Tuning a nanobody against a cyanobacterial PemK-like protein

The target was a PemK-like protein from Cyanobacteriota, or possibly one domain of it. Its sequence: MTTILPGEFWVAELPFTSGKISKKRPVLVLWLDGQDVVVAAVTSAKPRSRMDIELEDWAASGLRVASTVRLSRLDCLETSLLLGKIGQISPSDAETVKEIWDLEIKPQF

The site combined target strand residues V11, K24, R25, P26, V42, T43 and I86 with loop residues S44, A45, G62, L63, R64, V65 and S67. The binder was a 114-residue nanobody, numbered sequentially along the chain rather than by an antibody scheme. Its starting sequence: DVQLQESGGGLVQAGGSLRLSCAASGSIDAFLDMGWWRQAPGKEREFVARIDYDGKTKLADSVKGRFTISIDSAENTLALQMNRLKPEDTAVYYCFAWNGGDYWGQGTQVTVSS

In silico complex, binder last:
Amino acid sequence: MTTILPGEFWVAELPFTSGKISKKRPVLVLWLDGQDVVVAAVTSAKPRSRMDIELEDWAASGLRVASTVRLSRLDCLETSLLLGKIGQISPSDAETVKEIWDLEIKPQF
Amino acid sequence: DVQLQESGGGLVQAGGSLRLSCAASGSIDAFLDMGWWRQAPGKEREFVARIDYDGKTKLADSVKGRFTISIDSAENTLALQMNRLKPEDTAVYYCFAWNGGDYWGQGTQVTVSS
């Protein structure tokens, strides 16, 4: 049994997005929902919206390159698609994610 | 247990070219970060080039415009094309890969003569 906790970074296998073989990508675990997990995508690209958070402590979190959490790219995956733990978000980066979530992640109607 | 093996090193005159390859025993698509480091005699190992999980490449300033990093998924290899080689490029070149754990090759010698 693999234990997955909110705030952890994991290697995830994402389903087909372009008709090519799926690629592995880092994700941030937001919460668990039964056998599913809700995650935010992680990219090495700079932020492209107010919902993107550039991590300050990416190295301490186990990531190898400066990385951005994309709250604009949420997915719900089966937990079996989380292949290996990278690390966990720092307290200060977690606060930034929570602040942006509370401010920006809501229906616009 | 992924193994990395470099090839393509050798002796070349200044101004020449070499192409290094790094073969992986498992699928190269399983790695999130791959690259090349080098170590000259009496110096610490230094970064040369990498390609990350978004396909974004970075090169050390000393090799920009001369070296190109690429992945060949069909051949299951990471490559480093080295053009306009200089004597200061002389070093042992190491393949590196990461997927949550670190993997290093054994290294291949590149020697550039003047």

All structures and binding effects here were computed, and none was tested experimentally. Each candidate was made from the running best and compared with it. Mutations always refer to the binder.

Once Y53W/D54E was in CDR2, affinity was predicted to be higher, and this candidate became the running best. W53 lay against target P26, V42, T43, S44 and V65, as tyrosine had, but traded hydrogen bonds to S67 and the T43 and S44 backbone for one to the V42 backbone. E54 held on to target T43 while losing aspartate's bonds to S44 and, in this model, its salt bridge to R25. Binder R50 gained a hydrogen bond to the target's R64 backbone. The larger indole may have filled the site better, though neither mutation was tested alone.

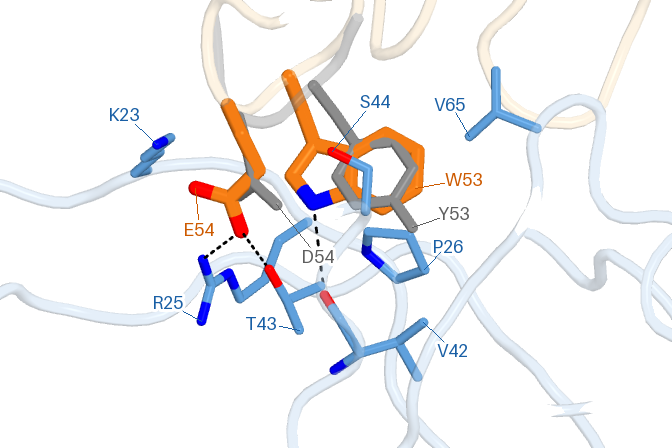
Y53W/D54E near target R25, P26, V42, T43, S44 and V65, with old side chains gray, new ones orange and target residues blue. In every panel, a dashed line is a polar contact in that particular model; the text counts only contacts that most of the models share.

The A30G/L32H variant was predicted to bind far worse and was dropped. In CDR1, A30 had only grazed target K24, whereas L32 had nestled against V11, K24, R25 and P26. No reliable pose emerged for the variant. A polar imidazole may have been a poor fit where leucine had lain, but that was only an inference.

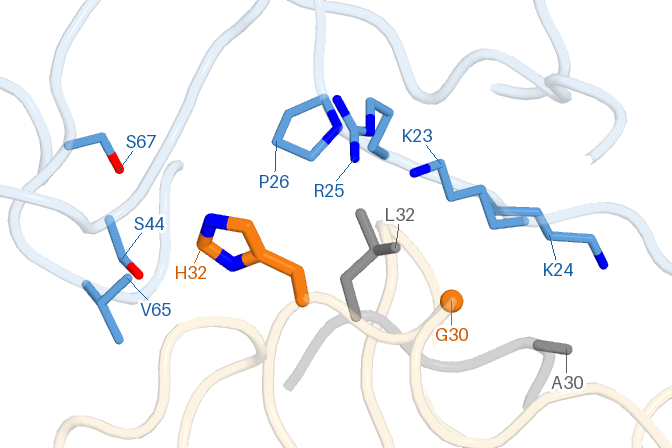
A30G/L32H near target K24, R25 and P26.

When it came to K56I in CDR2, predicted binding got better, and the mutation was kept. Lysine had touched target S44 and hydrogen-bonded to its backbone; isoleucine rested on A45 instead. Binder R50 also lost its bond to the R64 backbone. The new nonpolar contact could have helped, as could removing a positive charge from a loop facing a site with several basic residues.

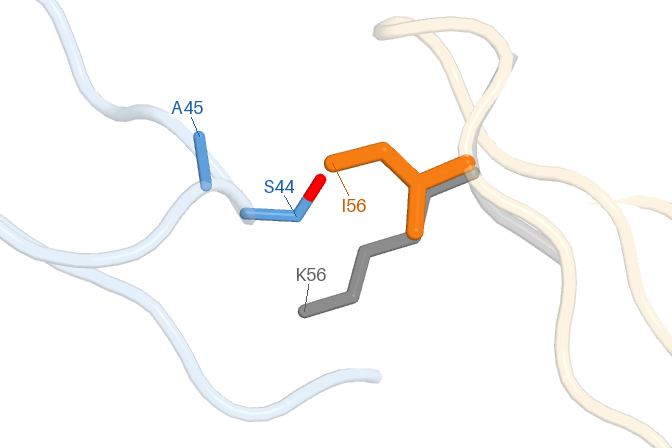
K56I beside target S44 and A45.

With I56P installed, the nanobody was modeled as a roughly equivalent binder, so I56 stayed. Proline made no lasting contact with the target. Since giving up target A45 cost so little, the previous gain may have owed more to losing lysine than to isoleucine's packing.

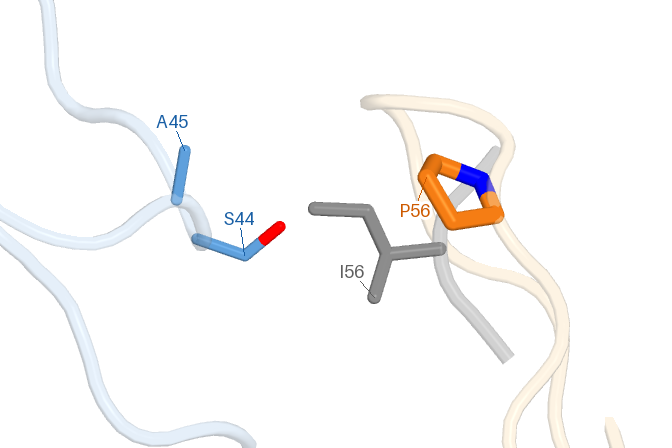
I56P beside target S44 and A45.

Once R50S/E54R was in CDR2, predicted affinity was far lower, and the pair was discarded. R50 had leaned on target V65, and E54 had hydrogen-bonded to T43. The variant could not be placed with confidence. Serine was probably too short to reach V65, and arginine would have put a positive charge near target R25. Either could have been responsible.

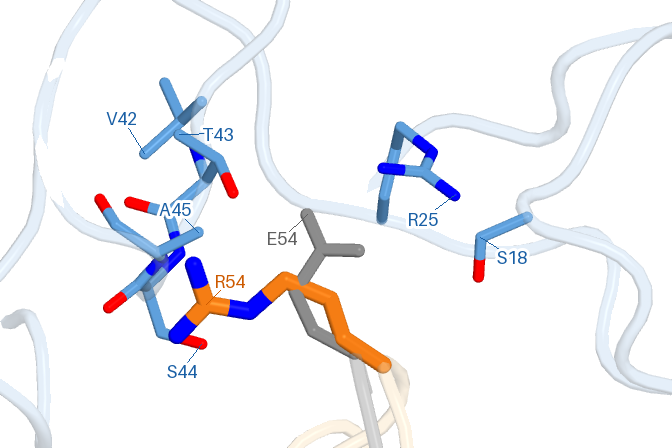
E54R laid onto the earlier design's pose, near target R25, T43 and S44.

The E54Y/W98R variant was predicted to bind far worse, leaving the running best unchanged. Besides removing the acid beside target T43, it replaced the CDR3 tryptophan that had covered target L63, R64 and I86. Again there was no trustworthy pose. Arginine seemed ill suited to two aliphatic residues and another arginine, but its effect could not be separated from that of E54Y.

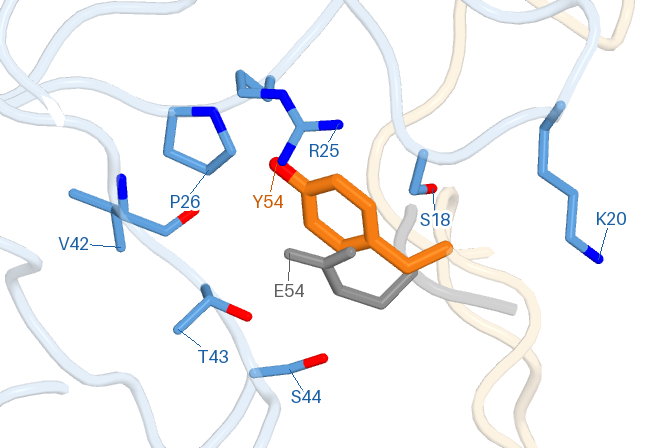
E54Y laid onto the earlier design's pose, near target R25, T43 and S44.

As for A30G/M34V in CDR1, computed binding improved, and both mutations were carried forward. Position 30 brushed target K24 before and after, and position 34 had no consistent target contact with either side chain. The contacts did not explain the gain, though a change in loop shape was possible. Glycine's acceptability here did point to L32H as the likelier problem in the earlier pair.

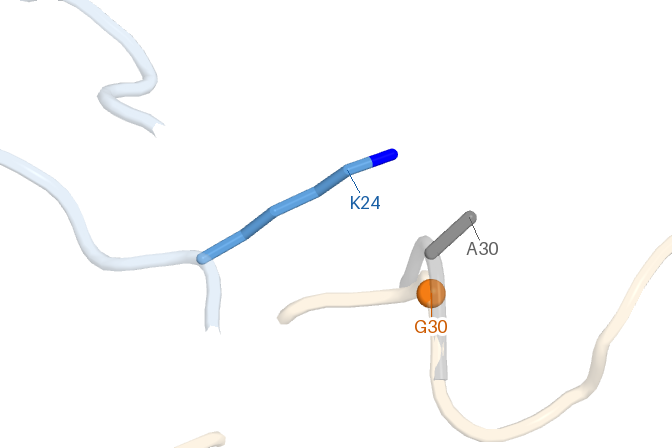
A30G beside target K24.

With F96I installed at the base of CDR3, the nanobody was predicted to be an inferior binder, and F96 was retained. Phenylalanine had by then only a glancing contact with target R64, and isoleucine had no steady one.

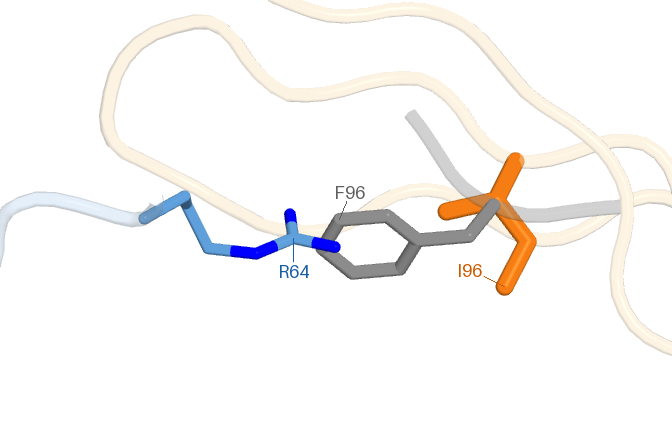
F96I near target R64.

Once F96L was in the sequence, expected affinity was lower, so it too was set aside. Leucine likewise lost touch with target R64. Two differently branched aliphatic residues falling short suggested that the aromatic ring mattered, perhaps by supporting neighboring binder side chains as much as by touching the target.

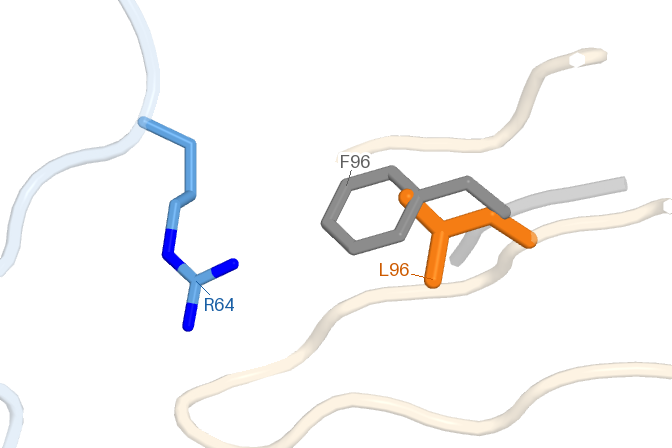
F96L near target R64.

The D33V variant was predicted to bind better and became the running best. This CDR1 aspartate had pressed against target V65, while valine only skimmed it, so extra contact was not the explanation. More plausibly, the mutation avoided the cost of stripping water from a carboxylate next to a nonpolar side chain.

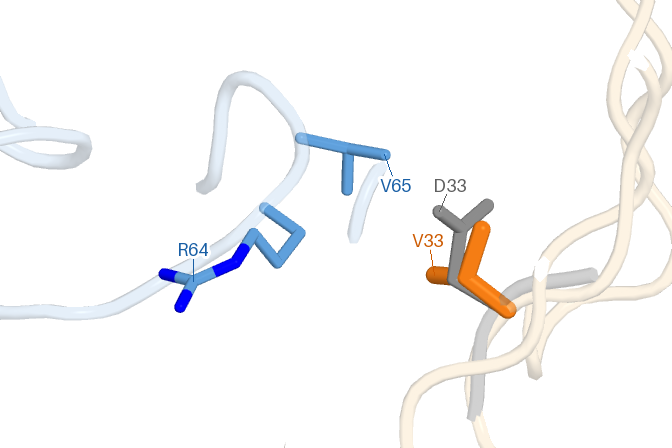
D33V near target R64 and V65.

When it came to I56H/D102K, predicted binding got far worse, and neither mutation was kept. H56 preserved the contact with target A45 and added a hydrogen bond to S44. In CDR3, however, D102's salt bridge to target R64 gave way to a lysine close to that same positive charge, and the binder shifted its pose. Repulsion was the likelier cause, although histidine was not tested separately.

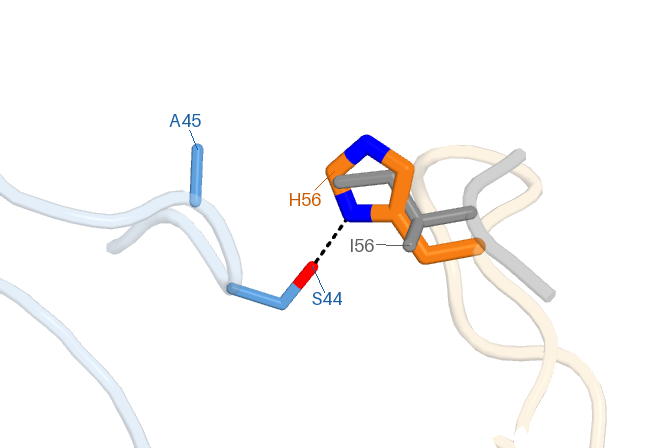
I56H beside target S44 and A45.

With E54G installed, the nanobody was modeled as an inferior binder, so E54 stayed. In the running best, the glutamate by now formed a salt bridge with target R25, hydrogen-bonded to T43 and lay against T43 and S44. Glycine left only a faint touch on S44, and a new contact between binder I56 and target S44 evidently did not compensate. This single mutation supported the value of an acid at 54.

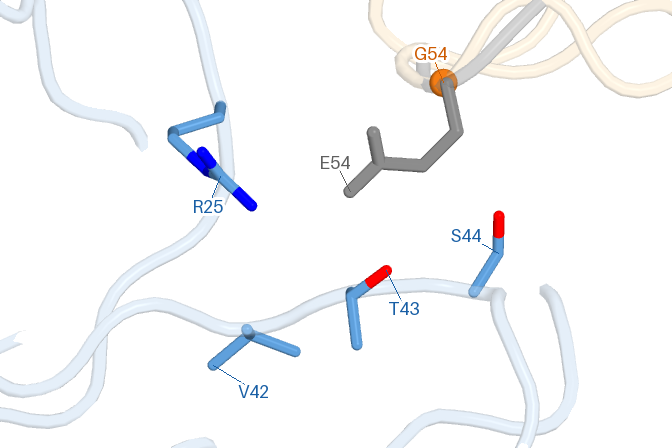
E54G near target R25, V42, T43 and S44.

Once L32Y was in CDR1, predicted affinity was far lower, and the candidate was rejected. Tyrosine still reached target V11 and K24 but lost leucine's contacts with R25 and P26, even as binder V33 settled more firmly on target V65. The rigid ring was probably too bulky to seat as leucine had.

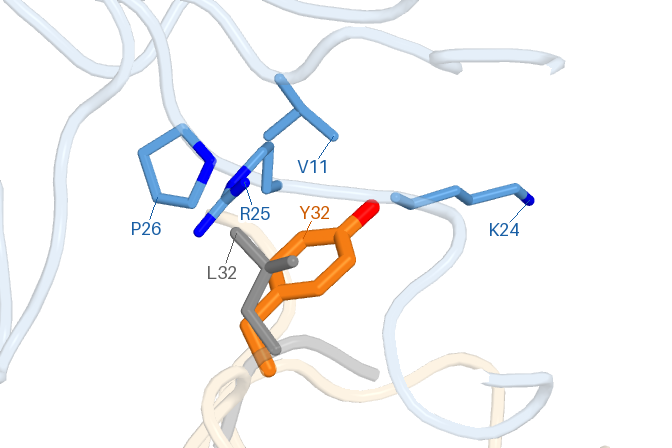
L32Y against target V11, K24, R25 and P26.

The L32Q variant was predicted to bind about as well, and L32 remained. Glutamine also touched only target V11 and K24, but it added a hydrogen bond to the K24 backbone, which may have offset the lost packing. Polarity alone therefore seemed acceptable here, and ring shape better accounted for the tyrosine and histidine results.

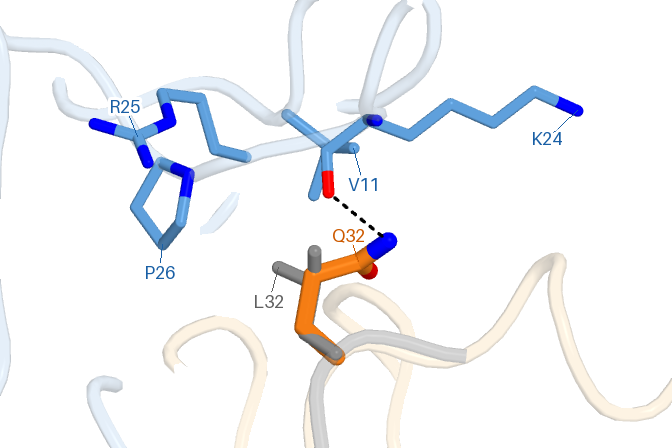
L32Q against target V11, K24, R25 and P26.

As for L32I/D52E, computed binding got worse, and the pair was not adopted. Isoleucine retained all of leucine's target partners. In CDR2, E52 kept aspartate's hydrogen bond to target S44 and added packing against S44 and V65. No lost contact explained the decline; isoleucine's branching or a longer acid crowding V65 were both possibilities.

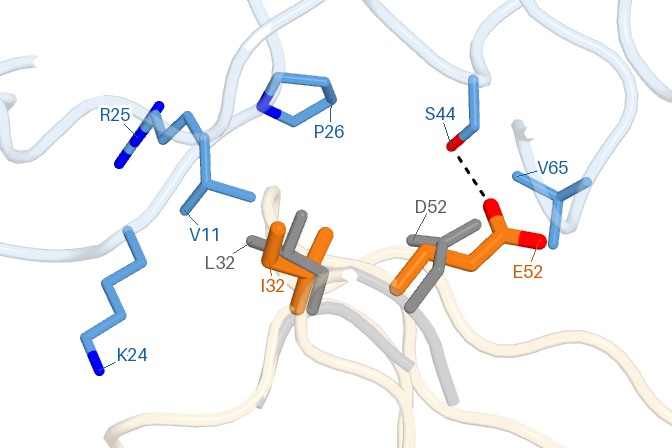
L32I/D52E near target V11, K24, R25, P26, S44 and V65.

With I56L installed, the nanobody was predicted to be an equivalent binder, so the running best stood. Leucine sat on target A45 just as isoleucine had. Together with proline, it suggested that this position was forgiving about nonpolar shape.

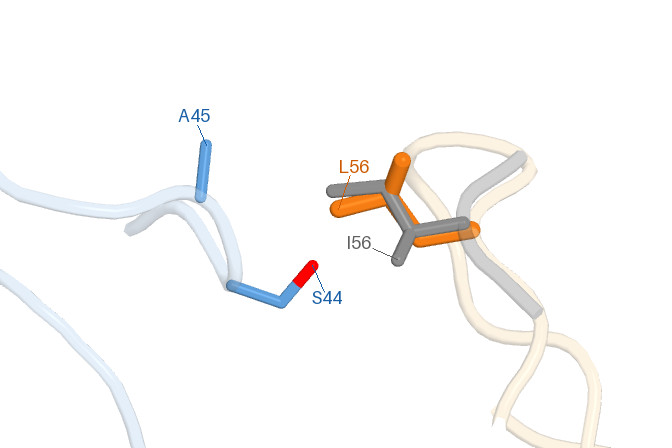
I56L beside target S44 and A45.

Once D102Y was in CDR3, expected affinity was far lower, and D102 was kept. Tyrosine lay against target R64 but could not replace the salt bridge. This isolated the position: losing the acid was costly in the model even without introducing a like charge.

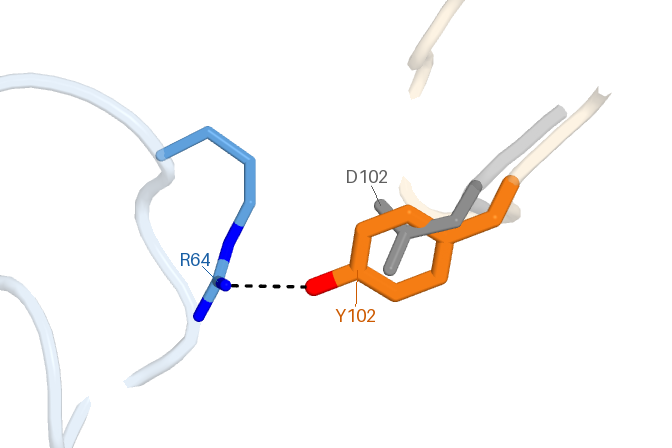
D102Y beside target R64.

The D52N/E54A variant was predicted to bind far worse and was discarded. D52 had hydrogen-bonded to target S44, and E54 had engaged R25, T43 and S44. With both CDR2 charges gone, no dependable pose was found. The drop exceeded that for E54G, hinting that D52 contributed too, although alanine and glycine need not have behaved alike.

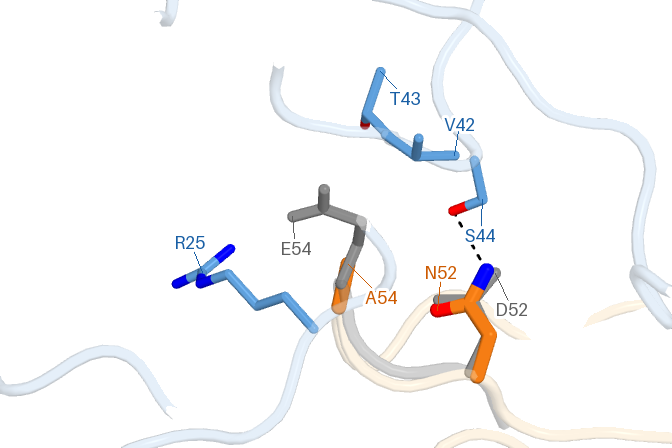
D52N/E54A near target R25, V42, T43 and S44.

The best design overall carried A30G/D33V/M34V/Y53W/D54E/K56I. It was predicted to bind far better than the starting nanobody, with a confidently modeled interface. Its sequence: DVQLQESGGGLVQAGGSLRLSCAASGSIDGFLVVGWWRQAPGKEREFVARIDWEGITKLADSVKGRFTISIDSAENTLALQMNRLKPEDTAVYYCFAWNGGDYWGQGTQVTVSS

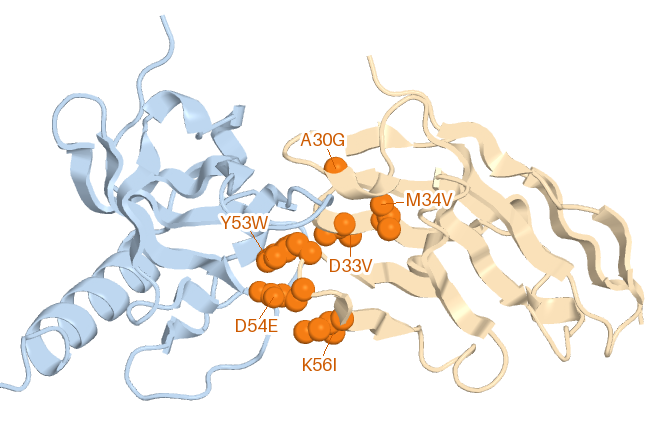
The final complex, with the target pale blue, the binder pale orange and side chains that differ from the start as orange spheres.

For this target, the predictions favored two well-placed binder acids: E54 facing target R25 and T43, and D102 facing target R64. Beside them, binder W53 covered target P26, V42 to S44 and V65, and binder W98 covered target L63, R64 and I86. Binder D52 bonded to target S44 and binder R50 rested on target V65, though these four positions were only ever changed in pairs.

At binder position 32, the models preferred a flexible, medium-sized side chain against target V11 and K24, with leucine and glutamine about equal. They also favored phenylalanine at 96, valine over aspartate at 33, a nonpolar residue over lysine at 56, and G30 with V34 as a pair. The changes they argued against were rings at 32, aliphatic replacements at 96, and removing or reversing the charges facing target R25 and R64.